The starting design is a 115-residue nanobody modelled against an acyltransferase from Methanohalophilus. The structures and outcomes here are computed, not measured, so read every effect on binding as a prediction.

Target sequence: MRGVNIGNNVYVGYDVVFDRIHPELITVGDYSEIGDKCIISAHSRGTLTTRHAYPRKMEPIEIGSGVSITPGCIIIQGVTIGNDSIIGVGSVVSRDIPPNSLAMGYPARVIKKIGKEEQDKES

Starting nanobody: QVQLVESGGGLVQAGGSLRLSCAASGFTYRPGFMYWYRQAPGKEREWVAAINLRGDVTEYADSVKGRFTISRDNAKNTVYLQMNSLKPEDTAVYYCYVTQARKYWGQGTQVTVSA

Backbone model:
């Protein structure tokens, strides 16, 4: 986790891989949990012979507060995950996830909105 | 250091419109999601809207959906909240909010909607 911007009360599971080249581009907000074996990579690039066509990408990854990233997820460069969202097991997150959302899949898609206030709507 | 400065609040009659702005500065890199929250007198602070860095993902609380529009201008590091069809229950202090590893709150701007 060296160089990763980690908030308070963050849980990071076993064998989580944070970007070794640009860990400073990764932010994890307070109370978030990152499950085992997740890969969080803030960069990509082409080979020496393909860089002219696929230049280096280095884009911040922002994992918000209260986010649950379950085991086996991959988060790529430039992804922002909004507060209080849940990413389902084994998901590949290549697009931003709005807050208060359950998302999963390859690529991850929002399945439903979640939130504490829904329990008080009908009384 | 990190600053969030809201503006554009004021007094408006019910049914009217108002546009809030929040200028962000002091971040090492642009915040991904930027948020609006509000707090009415005697109530807990509640989430209103969110927008991602690209501006192509937006979300709204049910109470404002269809009436409020969030947008951002990344050249100015500024997020906006266009509030239409305002109601007295929208009266609150409106706060800009960002999280990157820590929580950052603006000082707030008062919106008052009279009947």
């Amino acid at each position: 986790m060296r160089g990763v911007n980690i908030g308070n009360n963050v849980y990071v599971g076993y064998d989580v891989v944070f970007d070794r080249i640009h860990p400073e581009l990764i932010t994890v907000g307070d109370y978030s949990e990152i499950g085992d074996k997740c890969i969080i990579s803030a960069h990509s690039r082409g080979t020496l012979t393909t860089r002219h066509a696929y230049p280096r990408k280095m884009e911040p990854i922002e994992i918000g507060s209260g986010v649950s990233i379950t085991p086996g997820c991959i988060i790529i460069q430039g992804v922002t995950i909004g507060n209080d969202s849940i990413i389902g097991v084994g998901s590949v997150v290549s697009r931003d996830i709005p807050p208060n959302s359950l998302a999963m899949g390859y690529p991850a898609r929002v399945i439903k909105k979640i939130g504490k206030e829904e329990q008080d709507k009908e009384s | 250091q990190v600053q969030l400065v809201e503006s554009g609040g004021g007094l408006v009659q019910a049914g009217g419109s108002l546009r809030l702005s929040c200028a962000a500065s002091g971040f090492t890199y642009r915040p991904g999601f930027m948020y609006w929250y509000r707090q009415a007198p005697g109530k807990e602070r509640e989430w209103v809207a969110a927008i991602n860095l690209r501006g192509d993902v937006t979300e709204y609380a049910d109470s404002v959906k269809g009436r409020f529009t969030i947008s951002r201008d990344n050249a100015k590091n500024t997020v906006y909240l266009q509030m239409n069809s305002l109601k007295p229950e929208d009266t609150a202090v409106y706060y800009c909010y960002v999280t990157q590893a820590r929580k950052y709150w603006g000082q707030g701007t008062q919106v008052t909607v009279s009947a």

Residues are numbered sequentially along each chain, not by an antibody scheme. In CDR1, Y29 lies against target P60 and E62, F33 against target T80–G82 and I97–P99, and Y35 against target N83 and P99. CDR2 meets target D96, P98, P99 and K113, while CDR3 reaches target N5, E62 and S65. Each round alters the working design, the best nanobody so far, and is compared with it.

Problem: What does Y29K/G32N in CDR1 do to the starting design?

Solution: Predicted binding is reduced. Y29 packs on target P60 and E62 and hydrogen-bonds to target T27, while the G32 backbone bonds to target E62. The variant has no reliable placement, so the cost cannot be assigned to either the lost ring or the replaced glycine.

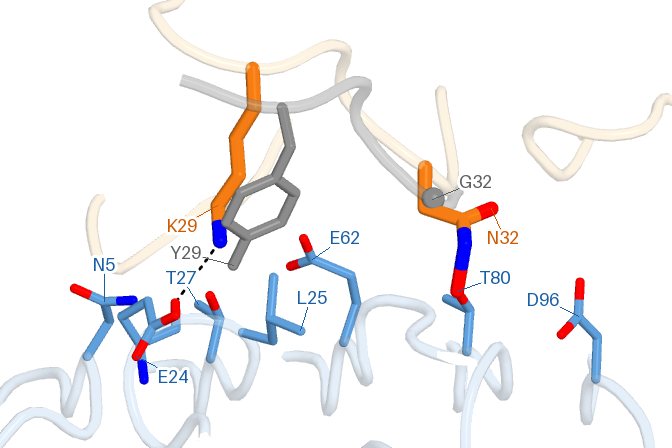
Y29K/G32N near target T27 and E62, with old side chains gray, new ones orange and target residues blue. Dashes in these pictures mark polar contacts in a single prediction; the text goes by what most predictions agree on, which may be fewer bonds.

Problem: How does V57Y in CDR2 fare?

Solution: The modelled interaction gets weaker. V57 rests on target P98. Tyrosine often stacks well on proline, but here no dependable pose emerges, perhaps because the larger ring is hard to accommodate.

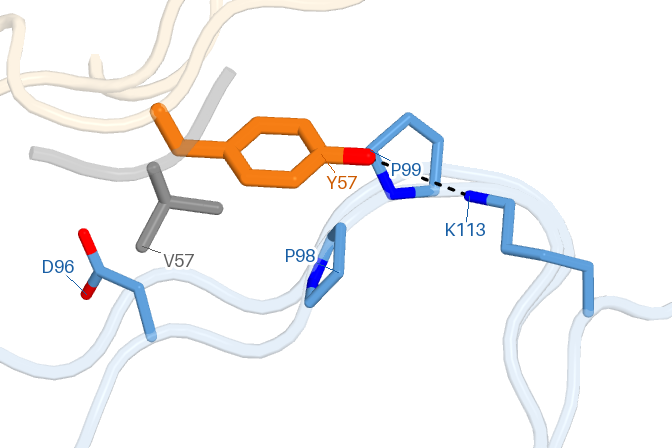
V57Y beside target D96, P98 and K113.

Problem: What follows from Y29W in CDR1?

Solution: Predicted binding is improved, and Y29W enters the working design. Tryptophan keeps the packing on target P60, extends it over E24, L25 and T27, and hydrogen-bonds to target E62 instead of T27. The broader ring probably covers this patch better, even though the nanobody's R54 loses its salt bridge with target D96.

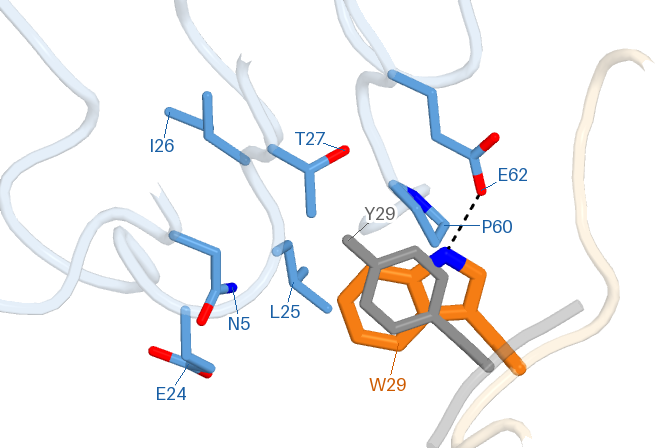
Y29W among target E24, L25, T27, P60 and E62.

Problem: What is the effect of F33D/Y35L in CDR1?

Solution: Predicted binding is greatly reduced, and the model cannot settle on a complex. F33 sits among target I81, I97, P98 and P99, largely nonpolar neighbors that should suit a carboxylate poorly. Leucine also lacks the hydroxyl that lets Y35 bond to the target N83 backbone. Either loss could matter.

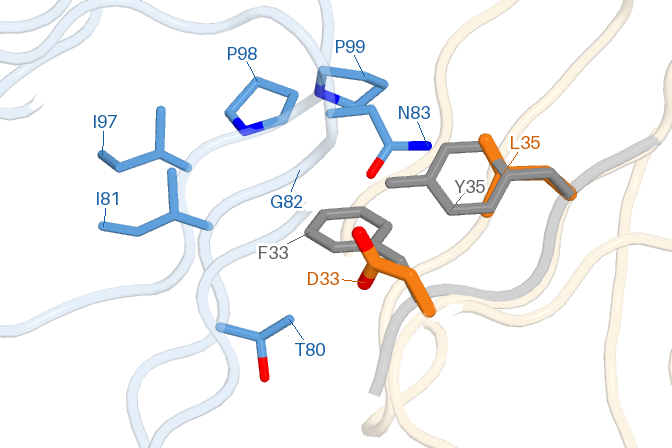
F33D/Y35L laid onto the earlier pose, near target I81, N83 and P99.

Problem: How does F33Y/N52D, spanning CDR1 and CDR2, compare?

Solution: The modelled interaction becomes much weaker, with no trustworthy pose. Tyrosine adds a hydroxyl to the ring packed between target T80–G82 and I97–P99. Aspartate replaces the N52 hydrogen bond to target D96 with possible charge repulsion. The pairing leaves tyrosine's own effect unknown.

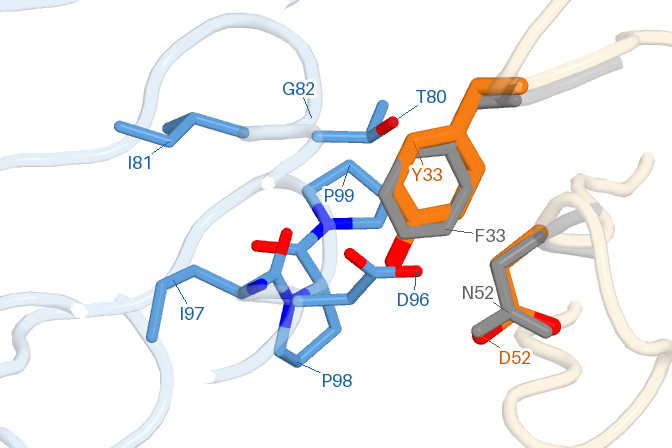
F33Y/N52D beside target T80, D96 and P98.

Problem: What happens with T99Y in CDR3?

Solution: Predicted binding is sharply reduced. The small T99 lies against target G64 and hydrogen-bonds to target S65. The variant's position is uncertain, but a bulky ring may not fit so close to the target's backbone.

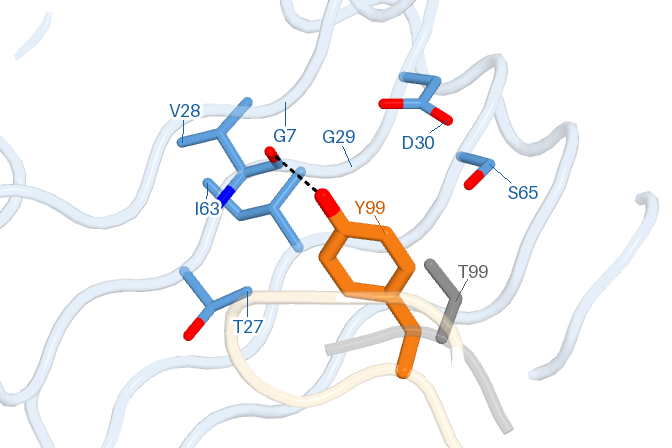
T99Y near target G29, D30 and S65.

Problem: Where does G32D/Y35V in CDR1 lead?

Solution: It leads to a far weaker modelled interaction and no credible docking. Aspartate adds negative charge where G32 bonds to the acidic target E62. Valine is probably too short to copy Y35's contacts with target N83 and P99. Their effects cannot be separated here.

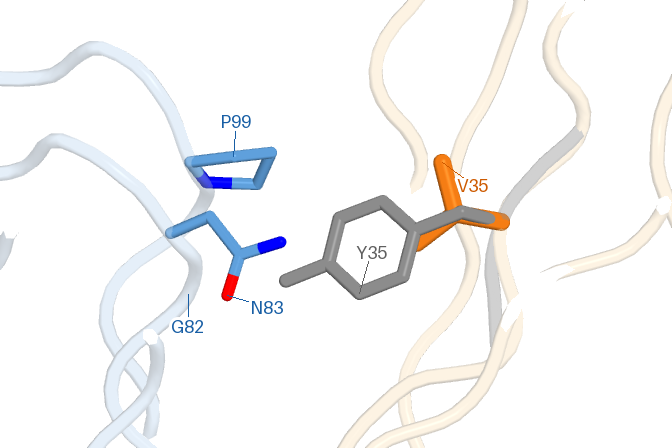
Y35V laid onto the earlier pose, beside target G82, N83 and P99.

Problem: What do F33A in CDR1 and V57L in CDR2 do together?

Solution: Predicted binding is heavily reduced, and the arrangement is unresolved. Alanine removes the ring that contacts target T80–G82 and I97–P99, while leucine lengthens the side chain on target P98. The missing ring is the likelier cause, though it is not tested alone.

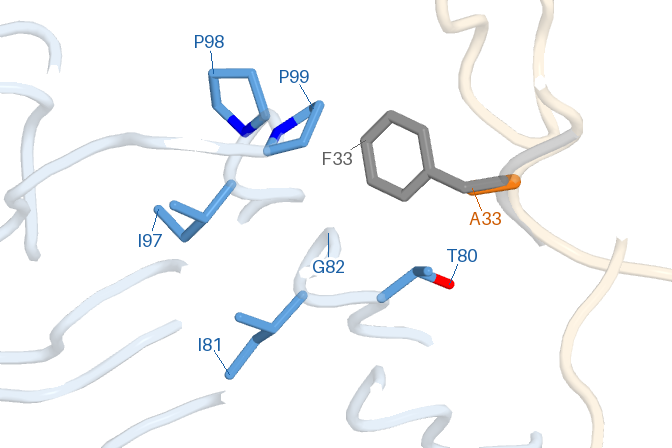
F33A laid onto the earlier pose, among target T80–G82 and I97–P99.

Problem: How does the design respond to Y35V/T99R, in CDR1 and CDR3?

Solution: The modelled interaction gets much weaker. Valine gives up the tyrosine that bonds to target N83, and a long, charged arginine replaces the compact threonine at target G64 and S65. Without a reliable structure, both remain suspects.

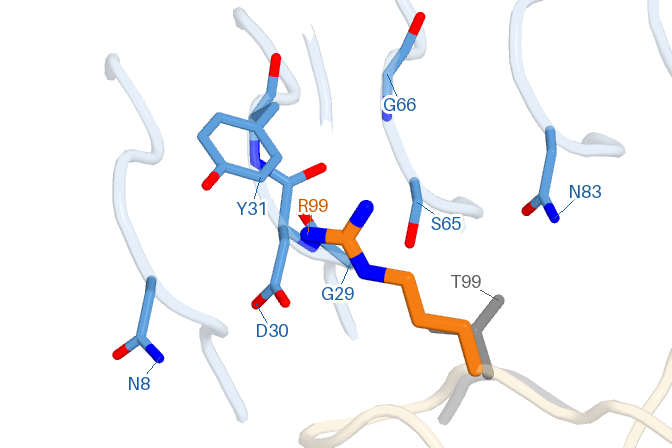
T99R laid onto the earlier pose, near target D30, S65 and N83.

Problem: What comes of W29F/V57A, in CDR1 and CDR2?

Solution: Predicted binding is reduced by a wide margin, and no convincing pose is found. Phenylalanine lacks the ring NH that lets W29 bond to target E62, and alanine offers target P98 less surface than valine. Which matters more is unclear.

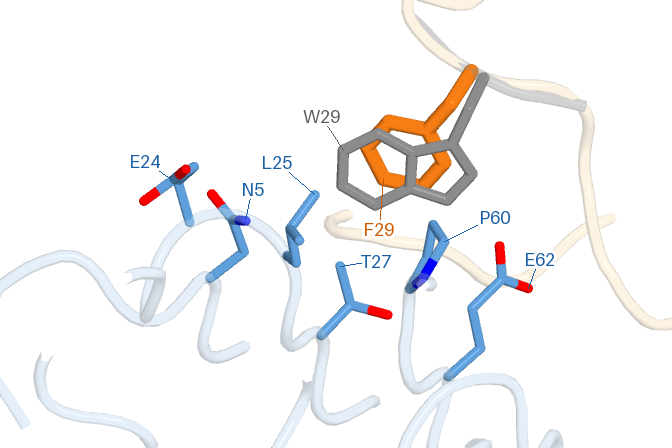
W29F laid onto the earlier pose, near target L25, P60 and E62.

Problem: How does W29M/F33W in CDR1 perform?

Solution: The modelled interaction gets stronger, and both changes are carried forward. M29 keeps only the packing on target L25 and P60. W33 retains phenylalanine's contacts and adds hydrogen bonds to target T80, to the backbones of target T80 and I97, and, through its own backbone, to target E62.

Elsewhere, A101 gains a backbone bond to target D30, while V57 leaves target P98 and T99 loses its bond to target S65. A large ring with a polar NH plausibly suits this site of nonpolar side chains and exposed backbone, though F33W is not isolated.

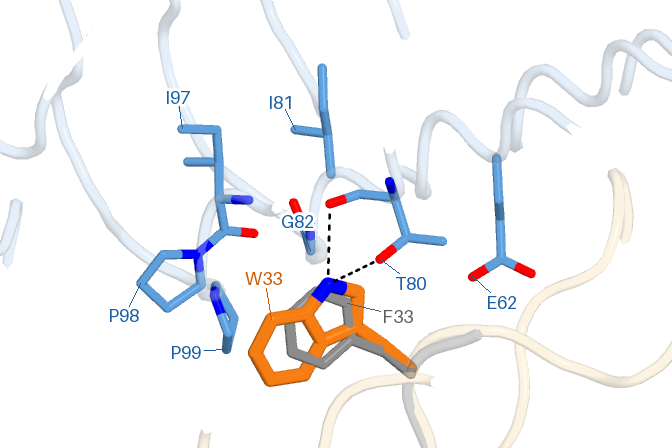
F33W among target E62, T80–G82 and I97–P99.

Problem: What does Y97Q/R102H in CDR3 bring?

Solution: Predicted binding is improved, so the pair joins the working design. Y97 only grazes target S65 and N83, whereas Q97 hydrogen-bonds to target N83. H102 trades arginine's bond to target N8 for packing on target G7 and a bond to target D30. The nanobody's K103 also gains contacts with target D30 and S65. Together, the smaller polar residues may seat the loop better.

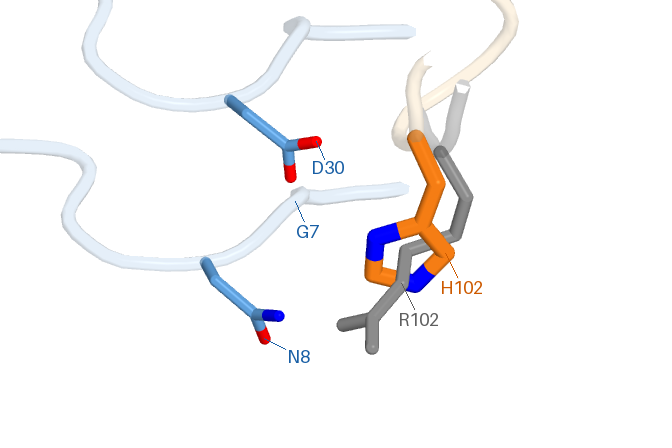
R102H beside target G7, N8 and D30.

Problem: What is the result of M29N/R54W, in CDR1 and CDR2?

Solution: The modelled interaction weakens. M29 packs on target L25 and P60, but the shorter, polar asparagine only brushes P60, and a new bond from Q100 to target E62 does not compensate. Neither residue at position 54 holds a steady contact, so the lost packing is the likelier explanation.

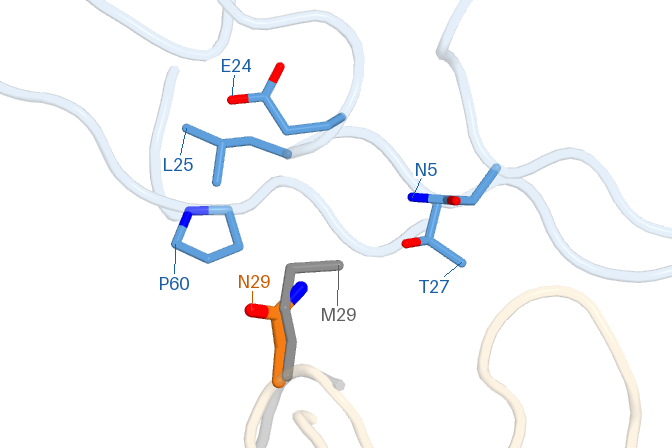
M29N near target L25, T27 and P60.

Problem: How does A101K in CDR3 affect the design?

Solution: Predicted binding is essentially unchanged, and alanine stays. Lysine preserves the backbone bond to target D30 and adds packing on target N5, I6 and G7. However, H102 loses its contact with target G7 and K103 its bond to target D30, so gains and losses may cancel.

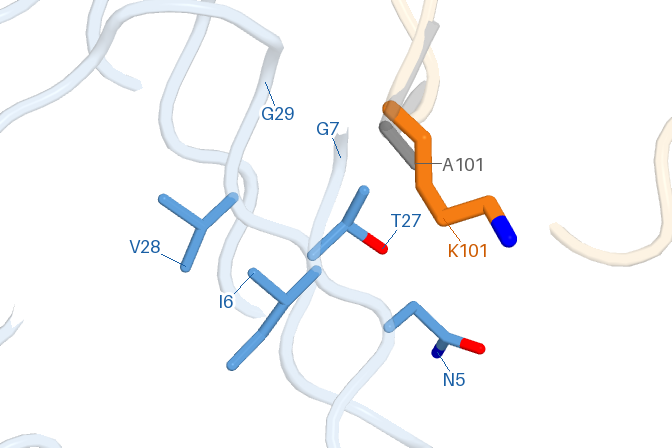
A101K alongside target N5, I6 and G7.

Problem: What about R54S/H102R, in CDR2 and CDR3?

Solution: The modelled interaction stays about the same, and the pair is not adopted. Position 54 still has no lasting contact. R102 packs on target N8 and forms a salt bridge with target D30, replacing histidine's G7 contact and D30 hydrogen bond. Either residue seems able to partner this aspartate.

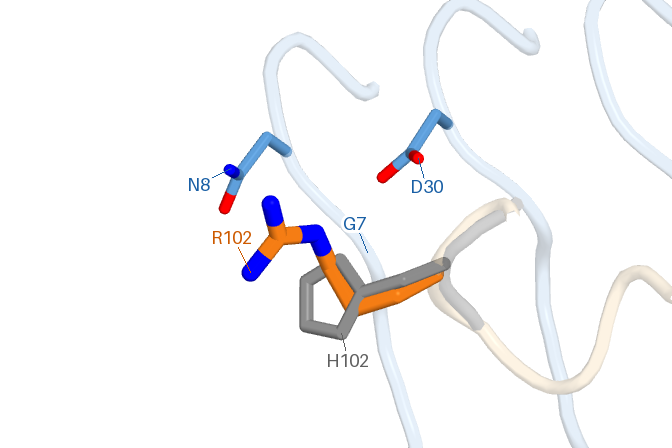
H102R beside target G7, N8 and D30.

Problem: What does A50M in CDR2 do?

Solution: Predicted binding is greatly reduced. Methionine touches target P99 as alanine does, and Q100 gains a bond to target E62. But packing is lost between W33 and target I81, Y35 and target N83, and E59 and target P98. The longer side chain probably wedges the surfaces apart.

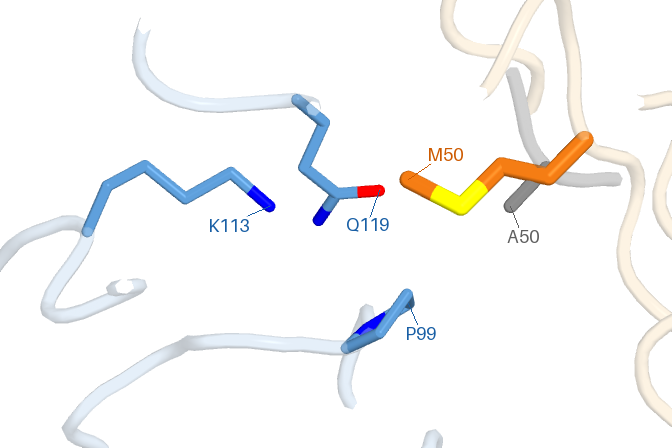
A50M near target P99, K113 and Q119.

Problem: How does G32D/Y35W in CDR1 turn out?

Solution: The modelled interaction is far weaker, with no well-defined complex. Aspartate again brings charge near target E62. Tryptophan replaces Y35, which now bonds to both the backbone and side chain of target N83. This round cannot divide the cost between them.

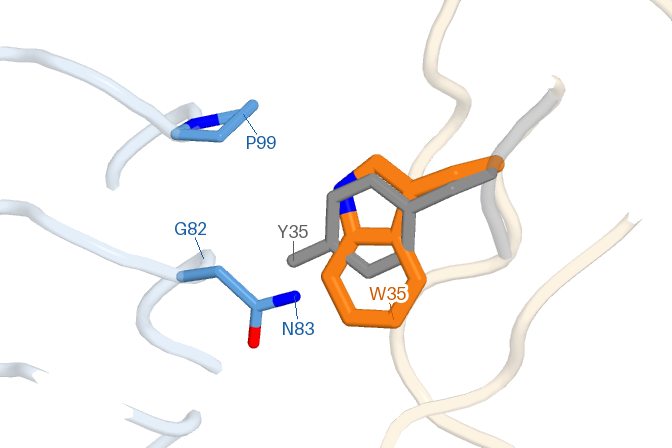
Y35W laid onto the earlier pose, near target G82, N83 and P99.

Problem: What does Y35W do alone?

Solution: Predicted binding is again sharply reduced, and the placement is unreliable. Tryptophan is wider than tyrosine and lacks its hydroxyl, so it probably fits poorly between target N83 and P99. This change could account for the previous result by itself, leaving G32D's effect unknown.

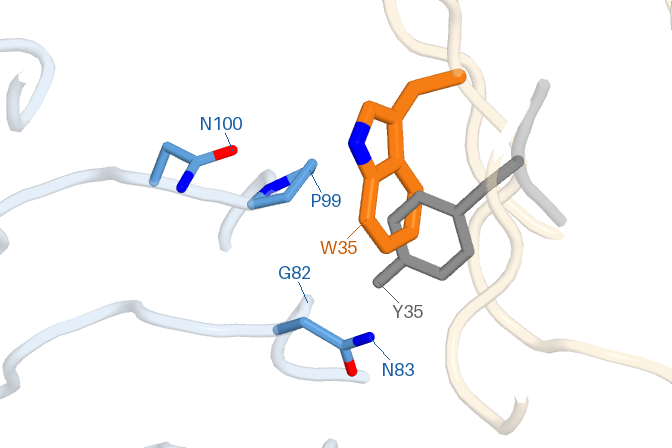
Y35W beside target N83, P99 and N100.

The best design overall comes from round 12 and carries Y29M/F33W/Y97Q/R102H. Its predicted binding is greatly improved over the start, and its interface is modelled with confidence.

Final nanobody: QVQLVESGGGLVQAGGSLRLSCAASGFTMRPGWMYWYRQAPGKEREWVAAINLRGDVTEYADSVKGRFTISRDNAKNTVYLQMNSLKPEDTAVYYCQVTQAHKYWGQGTQVTVSA

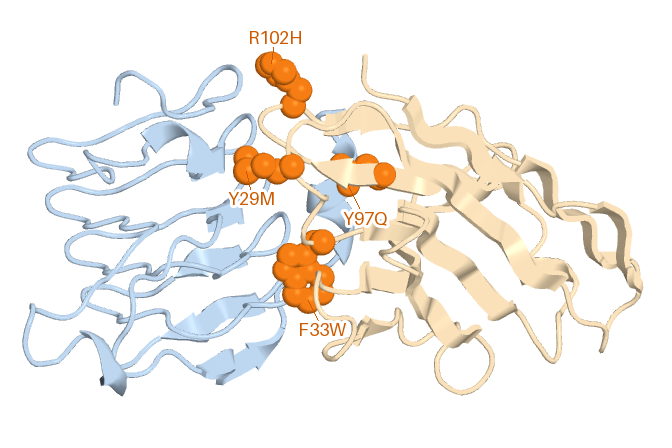
The whole final complex, with the target pale blue, the nanobody pale orange and side chains that differ from the start as orange spheres.

For this target, the predictions favor a large aromatic at nanobody position 33, with tryptophan packing and hydrogen-bonding between target T80–G82 and I97–P99. Beside it, they favor tyrosine at 35 for target N83, a small alanine at 50 against target P99, and a sizeable nonpolar residue at 29 over target L25 and P60. Tryptophan and methionine each appear at 29 in improved designs, although phenylalanine, paired with V57A, fares poorly.

Around this core, the favored design uses polar contacts: Q97 and a compact T99 with target N83, histidine at 102 with target D30 (arginine appears comparable), N52 with target D96, E59 with target K113, and the G32 backbone with target E62. Positions 54 and 101 seem tolerant. The predictions argue against added bulk at 35, 50, 57 and 99. With less certainty, because the changes come in pairs, they also disfavor small residues at 33 or 35, asparagine or lysine at 29, and acids at 32 or 52, next to the target's own carboxylates.